Student: The target is a YgjP-like metallopeptidase domain-containing protein from Propionibacteriales: MSSEQYQVRRSARRRTTMGIMREGGTLVVVVPARMTRQQERELVPAFVSRYLQHESRRRPPAADHDLTERALALFERYLAEPGSGTPRVSVAWSARQQQRWGSCTTATGEIRLSDRLQAMPDWVADYVLMHELTHLLERTHSPRFHDLVARYPHSERAKGFLEGWQAGQNLPPAEL

The starting minibinder has 73 residues: GKPPRWYIVDEEVEEIEVDGERFLPVFATLRDEDDPEEEDPDDDDDRLIPYREDGVWKVEDPYDLEEEEEEEE

Predicted structure:
């Protein structure tokens, strides 16, 4: 229908990520500032094409009711303070996140968990939920952020589990 | 050496709604062929942020929220 227009913004702080979102009638693509012109020509058009495919298949975010209830229970147990209201939160699994176990869009309260966590004990997924929920209270990884996450008793154990899982992904299988 | 060759290894798509307007942020993770274990900075909130300014929707990159002002002197 209409020809697709996009603009590229370069981010000085991004090292290994790109993002894309529609701004009115134009797409904004944010790339690492160190991306060369050749890399941009190779990657950005394909990324825009993938975005358009997703946009044509758009559906409302499918919050996972059980995950959202778990997140609210964790918030109430560990993060809520007297006089604080119930946060607006929705949680869903993400099929394709390899570099992060979770993310939080603080403006909307939308949390995504890597579906790889489904192969792990629940207390590991709960740690990732705690981490993302804490972003609703502390946007940066300040000392207060770390104190809040530490209220979850399994935080150190879960961090160790995730570090071991990540390290194990590149090891050959043990055989006899 | 040569500039590293980058490729997309992960992509996340999730539709969001803010103040009745729907957005489809998409986030891609790049891998450097010469450093496959490199990770992003520590900030976990790396999605683009839609916001309204003077009746117009705009997009903010949380990684660029604080621009450095050290070019003088």
């Amino acid at each position: 229908m209409s020809s697709e227009q996009y603009q590229v913004r370069r981010s000085a702080r991004r090292r290994t990520t790109m993002g894309i979102m529609r701004e009115g009638g134009t797409l904004v693509v944010v790339v690492p500032a160190r991306m060369t012109r050749q890399q941009e020509r190779e990657l950005v058009p394909a990324f825009v094409s993938r975005y358009l495919q997703h946009e044509s298949r758009r559906r409302p975010p499918a919050a996972d009711h059980d995950l959202t209830e778990r997140a609210l229970a964790l918030f109430e147990r560990y993060l809520a303070e007297p006089g604080s209201g119930t946060p607006r939160v929705s949680v869903a699994w993400s099929a394709r996140q390899q570099q992060r176990w979770g993310s939080c869009t603080t403006a909307t309260g939308e949390i995504r968990l890597s579906d790889r966590l489904q192969a792990m004990p629940d207390w590991v997924a709960d740690y990732v939920l705690m981490h993302e929920l804490t972003h609703l209270l502390e946007r940066t990884h300040s000392p207060r952020f770390h104190d809040l996450v530490a209220r979850y008793p399994h935080s150190e154990r879960a961090k160790g589990f995730l570090e071991g899982w990540q390290a194990g992904q590149n090891l050959p299988p043990a055989e006899l | 050496g040569k500039p590293p060759r980058w490729y997309i290894v992960d992509e996340e798509v999730e539709e969001i709604e803010v103040d009745g307007e729907r957005f489809l942020p998409v986030f891609a993770t790049l891998r450097d062929e010469d450093d496959p274990e490199e990770e992003d900075p520590d900030d976990d909130d790396d999605r683009l942020i839609p916001y309204r300014e003077d009746g117009v929707w705009k997009v903010e990159d949380p990684y660029d929220l604080e621009e450095e002002e050290e070019e003088e002197e």

Where do they meet?

Tutor: The binder's second strand pairs with the target's backbone at Thr16, Met18 and Ile20. Beside it lie a target helix carrying Phe47 and Tyr51, and a positively charged loop, Arg13 to Arg15. All structures and binding changes here are computed, not measured.

Student: What happens in the first trial, W6D/E12L?

Tutor: On the binder's first strand, Trp6 rests against target Pro32, Arg34, Met35 and Gln39, while Glu12 pairs with target Arg112. Predicted affinity decreases. Neither replacement holds a contact, and the binder sits differently. Losing the ring or the salt bridge could be responsible.

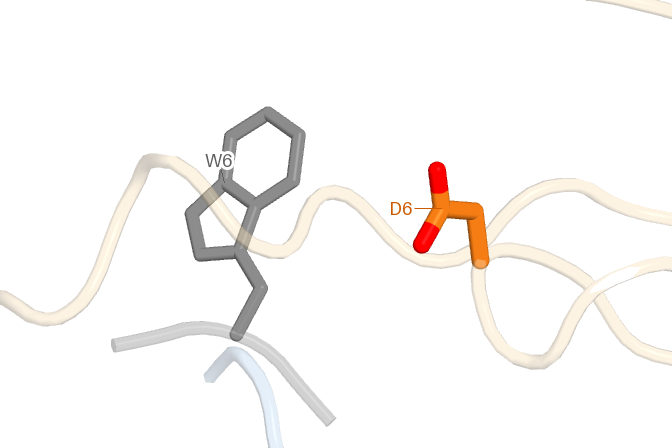
W6D, with the old side chain gray and the new orange; target residues, blue elsewhere, are too distant to draw. Here and below, any dashes link polar atoms that lie close in one sampled model; the text follows the consensus of the predictions, so the two can differ.

Student: And L48E, in a binder loop?

Tutor: Leu48 covers target Gly19, Ile20, Met21 and Val30. Predicted binding is weaker than for the parent, the best design so far. The binder shifts, and Glu48 pairs with target Arg13, probably poor compensation for leaving a nonpolar patch.

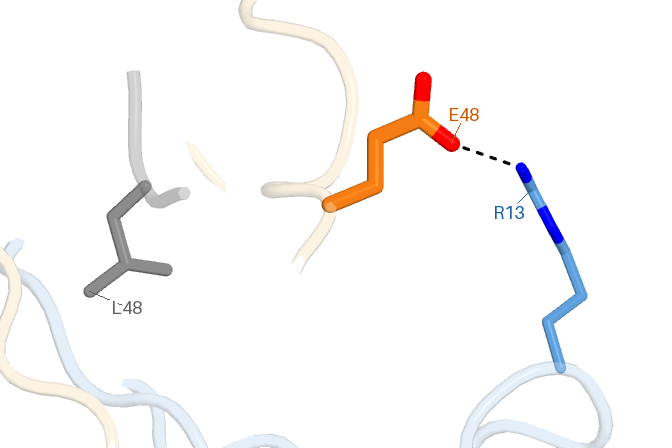
L48E with target Arg13.

Student: What about A28D?

Tutor: Ala28 makes a backbone hydrogen bond with target Met18 and touches target Phe47. The modelled interface deteriorates sharply, leaving no reliable placement for the binder. Burying a charge in this hydrophobic spot probably disrupts the strand pairing.

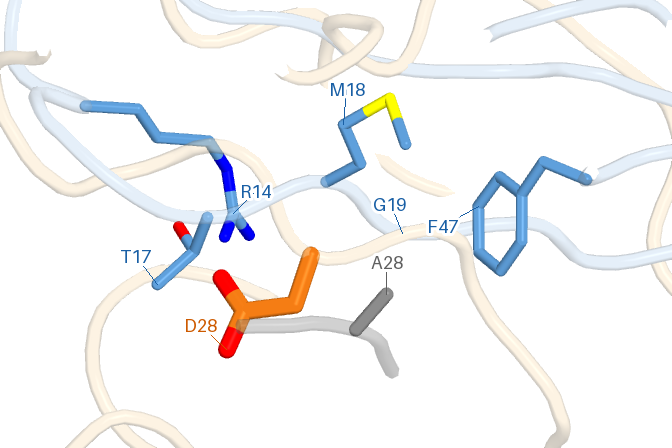
A28D laid onto the parent's pose, near target Met18 and Phe47.

Student: How does E15I/D64E fare?

Tutor: Binder Glu15 forms a salt bridge with target Arg58 and touches Pro61; binder Asp64 only grazes the target. Predicted affinity decreases. Ile15 lies along target Arg58 to Pro60, and Glu64 stays peripheral. The lost bridge might matter, but the swaps aren't separated.

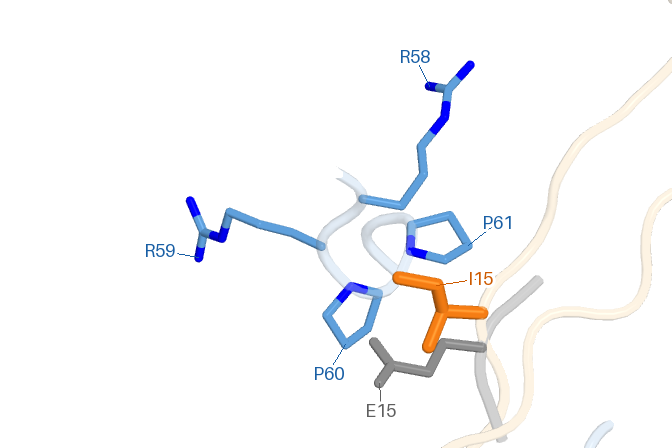
E15I with target Arg58 to Pro61.

Student: Then E15L alone, replacing that same partner of target Arg58?

Tutor: Predicted binding is about unchanged. Leu15 touches target Arg58 and Pro60, so the bridge seems dispensable. The previous loss may instead reflect isoleucine's shape or D64E.

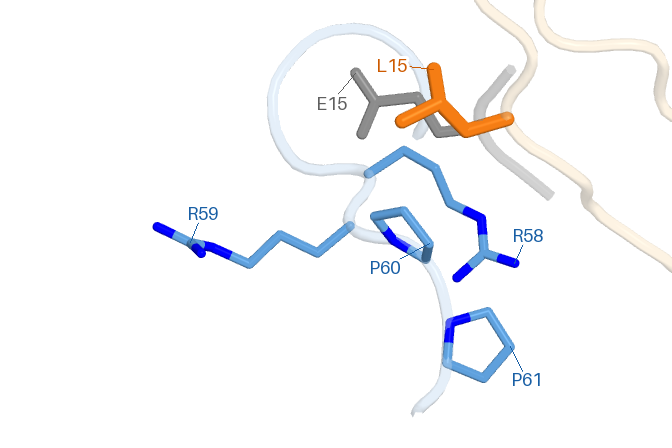
E15L with target Arg58 to Pro61.

Student: What does R47Y/L48F do?

Tutor: Binder Arg47 sits against the like-charged target Arg112, and Leu48 covers the nonpolar patch. Predicted binding is far weaker, with no dependable arrangement to inspect. Two aromatic rings may crowd this loop, though either could be at fault.

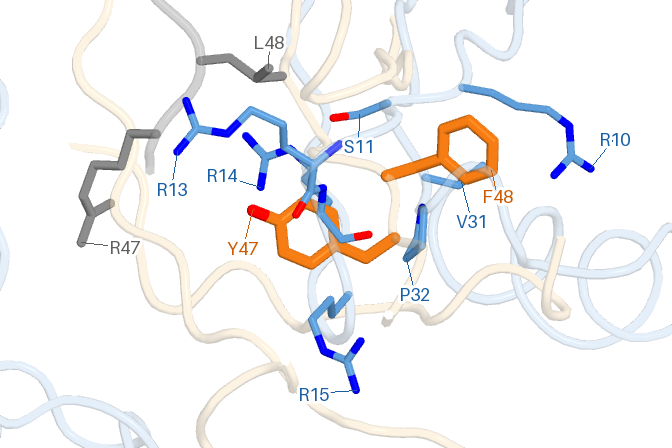
R47Y/L48F laid onto the parent's pose, near target Arg13 to Arg15.

Student: And D44W?

Tutor: Asp44 forms a salt bridge with target Arg100. Predicted affinity holds steady. Trp44 finds no lasting partner, but binder Asp46 gains a bridge to target Arg14, perhaps compensating.

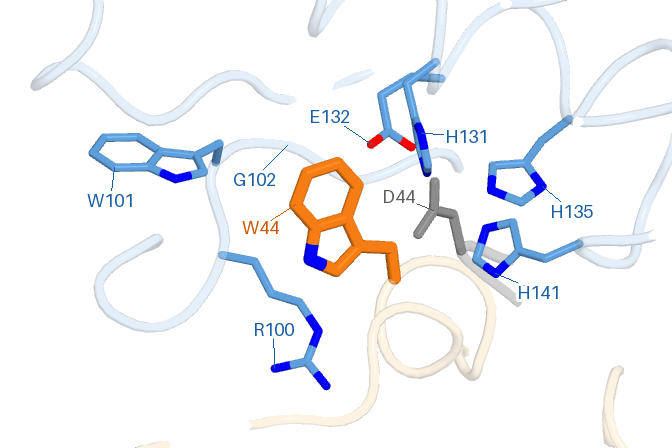
D44W with target Arg100, Trp101 and nearby residues.

Student: What comes of F23Q/L30F?

Tutor: Phe23 touches target Met21; Leu30 pairs with target Thr16 and contacts Met18 and Pro32. The modelled interface deteriorates. Gln23 keeps its partner and Phe30 reaches further, to target Met35 and Leu43, but binder Trp6 loses target Pro32 and Met35. The new ring may compete with it for room.

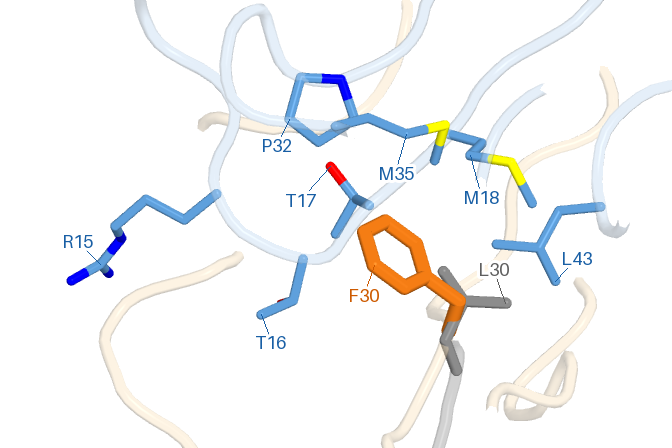
L30F with target Thr16, Met18, Pro32, Met35 and Leu43.

Student: How about E11L/V26F?

Tutor: Glu11 touches target Arg50 and hydrogen-bonds to His54; Val26 pairs with target Ile20 and meets Phe47 and Tyr51. Predicted affinity decreases. Leu11 contacts target Phe47 and Arg50 without that hydrogen bond, while Phe26 adds target Arg50 and His54 as the binder shifts. The ring's bulk or the lost glutamate may outweigh the added contact.

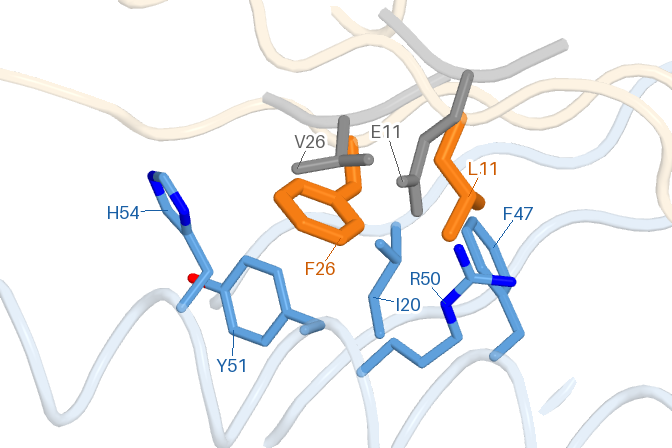
E11L/V26F with target Ile20, Phe47, Arg50, Tyr51 and His54.

Student: And E38D/L48I?

Tutor: In the binder's loop, Glu38 bridges target Arg15 and Arg34 and touches Thr16, while Leu48 covers its patch. Predicted binding is weaker. Asp38 keeps both bridges but loses Thr16, and Ile48 loses target Val30. Side-chain reach and shape seem to matter even when the chemistry is conserved.

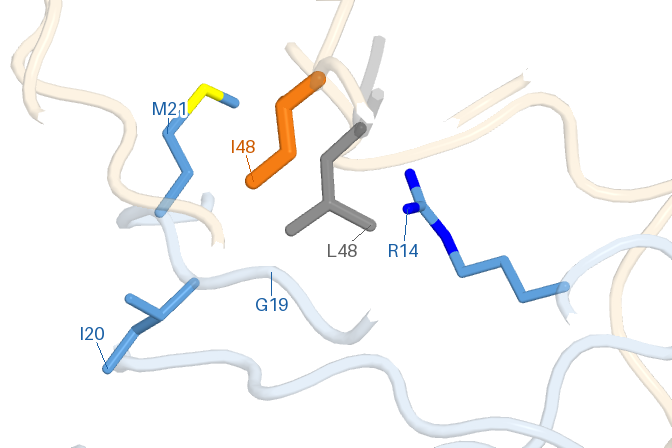
L48I with target Arg14 and Gly19 to Met21.

Student: What happens with P25M/V26L?

Tutor: Pro25 touches target Met21, and Val26 lies against target Ile20, Phe47 and Tyr51. Predicted affinity increases, making this the parent. Met25 keeps its partner, Leu26 adds target Arg50 and His54, and binder Leu24's backbone bonds to target Tyr51. Leucine reaches the same residues as phenylalanine did, perhaps fitting more easily; removing proline may also relax the strand.

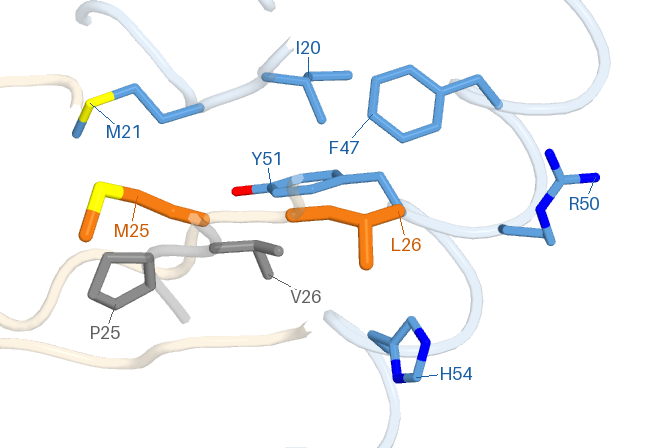
P25M/V26L with target Ile20, Met21, Phe47, Arg50, Tyr51 and His54.

Student: What does R47D do to this parent?

Tutor: Arg47 now bonds through its backbone to target Arg14. Predicted binding is much the same, so the parent stays. Asp47 keeps that bond, which presumably doesn't depend on side-chain charge.

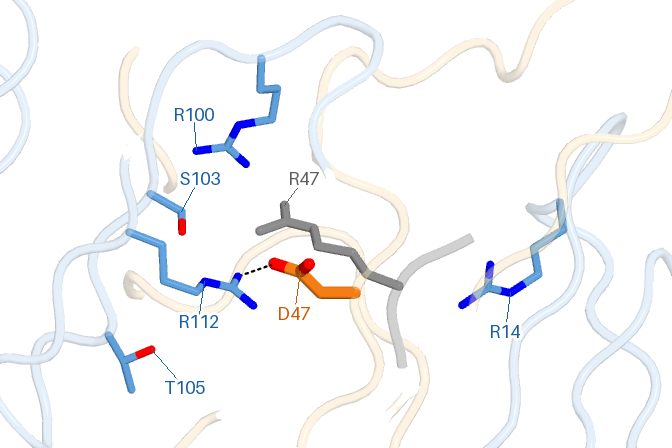
R47D with target Arg14, Arg100 and Arg112.

Student: And W6Y/D61E?

Tutor: Trp6 retains its original contacts, and binder Asp61 hydrogen-bonds to target Ser11. The modelled interface improves, and both swaps are kept. Tyr6 holds target Pro32, Met35 and Gln39 and bonds to Arg15's backbone. The longer Glu61 keeps Ser11, touches target Val30 and bridges to Arg14. Either new polar link could explain the gain.

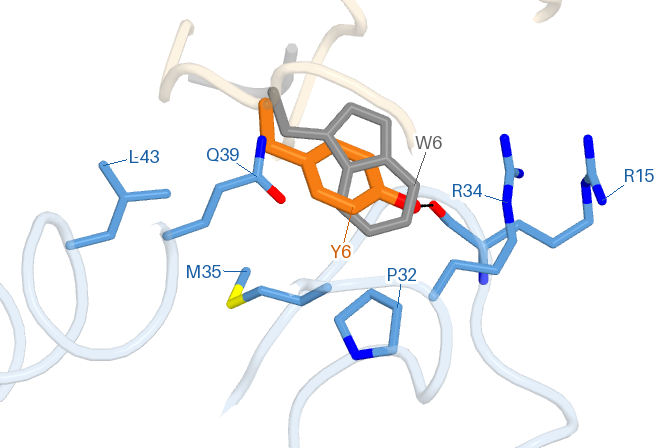
W6Y with target Arg15, Pro32, Met35 and Gln39.

Student: How does L24Y/D45E compare?

Tutor: Leu24 lies along target Tyr51, His54, Glu55 and Arg58; Asp45 brushes target Arg13 and Arg14. Predicted affinity is similar, and neither swap is kept. Tyr24 adds a bond to His54's backbone and Glu45 remains marginal. Binder Leu26 loses packing against target Ile20, possibly cancelling any benefit.

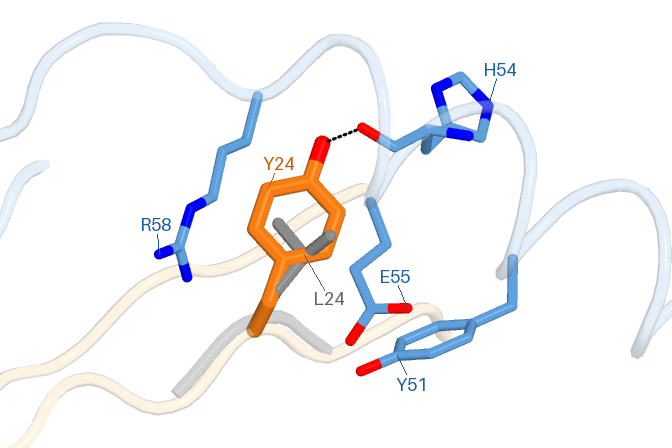
L24Y with target Tyr51, His54, Glu55 and Arg58.

Student: What about P41L/R47K?

Tutor: Pro41 has no regular partner, and Arg47 has its backbone bond to target Arg14. The modelled interface is comparable, so the parent stays. Lys47 preserves the bond. Leu41 gains contacts with target Arg15 and Thr16, which leaves the flat result unexplained.

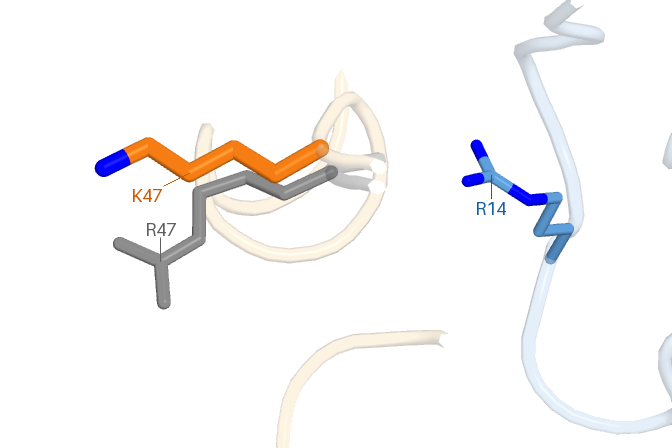
R47K with target Arg14.

Student: And D45E alone, where the aspartate just skims target Arg13 and Arg14?

Tutor: Predicted binding stays level, and the swap is dropped. Glu45 hydrogen-bonds along target Arg14 to Thr16, but binder Asp64 loses its bridge to target Arg13, perhaps an even trade.

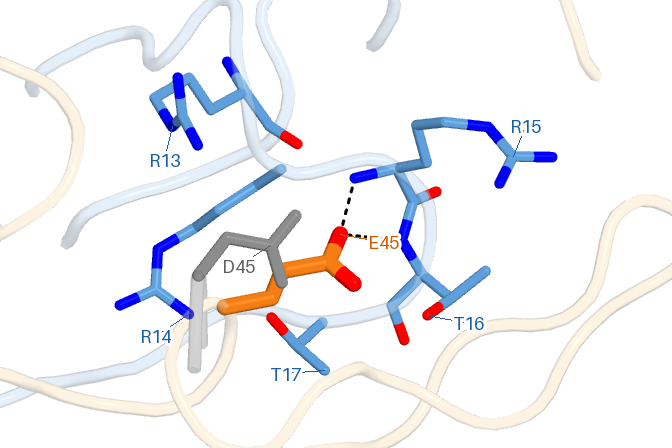
D45E with target Arg13 to Thr17.

Student: What does E60I do?

Tutor: Glu60, on the binder's fourth strand, makes no persistent contact. Predicted binding is stronger, and this becomes the parent. Ile60 only grazes target Arg9, so its contacts don't explain the gain. Isoleucine's preference for strands might steady the binder.

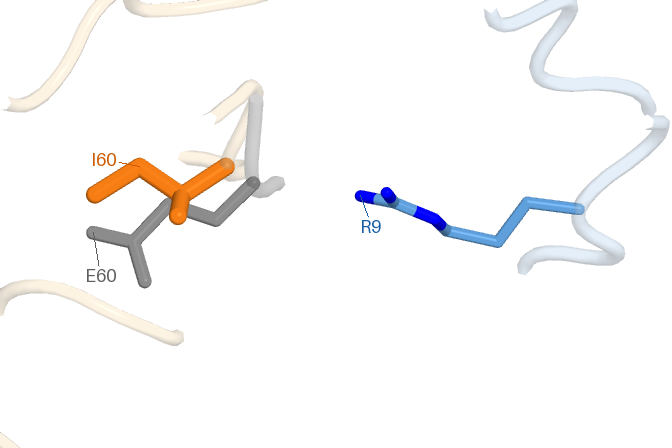
E60I with target Arg9.

Student: Which design is best overall?

Tutor: The one carrying W6Y/P25M/V26L/E60I/D61E, with a confidently modelled interface and far stronger predicted binding than the start: GKPPRYYIVDEEVEEIEVDGERFLMLFATLRDEDDPEEEDPDDDDDRLIPYREDGVWKVIEPYDLEEEEEEEE

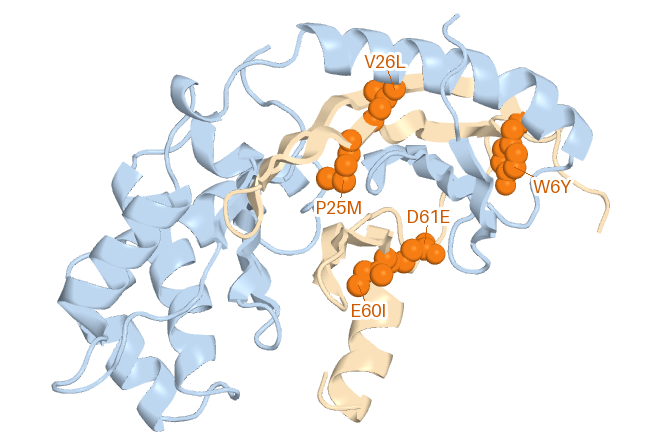
The final complex, with the target pale blue, the binder pale orange and changed side chains as orange spheres.

Student: So what does this target want from a binder?

Tutor: The predictions favor a strand paired with target Thr16, Met18 and Ile20, carrying fitted nonpolar side chains: Leu26, a small Ala28 and Leu30. Around it, they favor an aromatic ring at binder position 6, Leu48 over the patch including target Val30, and an acid at binder position 61 reaching target Ser11 and Arg14. Ile60 helps for unclear reasons, while Met25 with Leu26, and Tyr6 with Glu61, are supported only as pairs.

Binder positions 15, 44, 45 and 47 each tolerate a swap without gain. The predictions argue against acids at 28 or 48 and, less certainly because those swaps have companions, against aspartate at 6 or phenylalanine at 26, 30 or 48.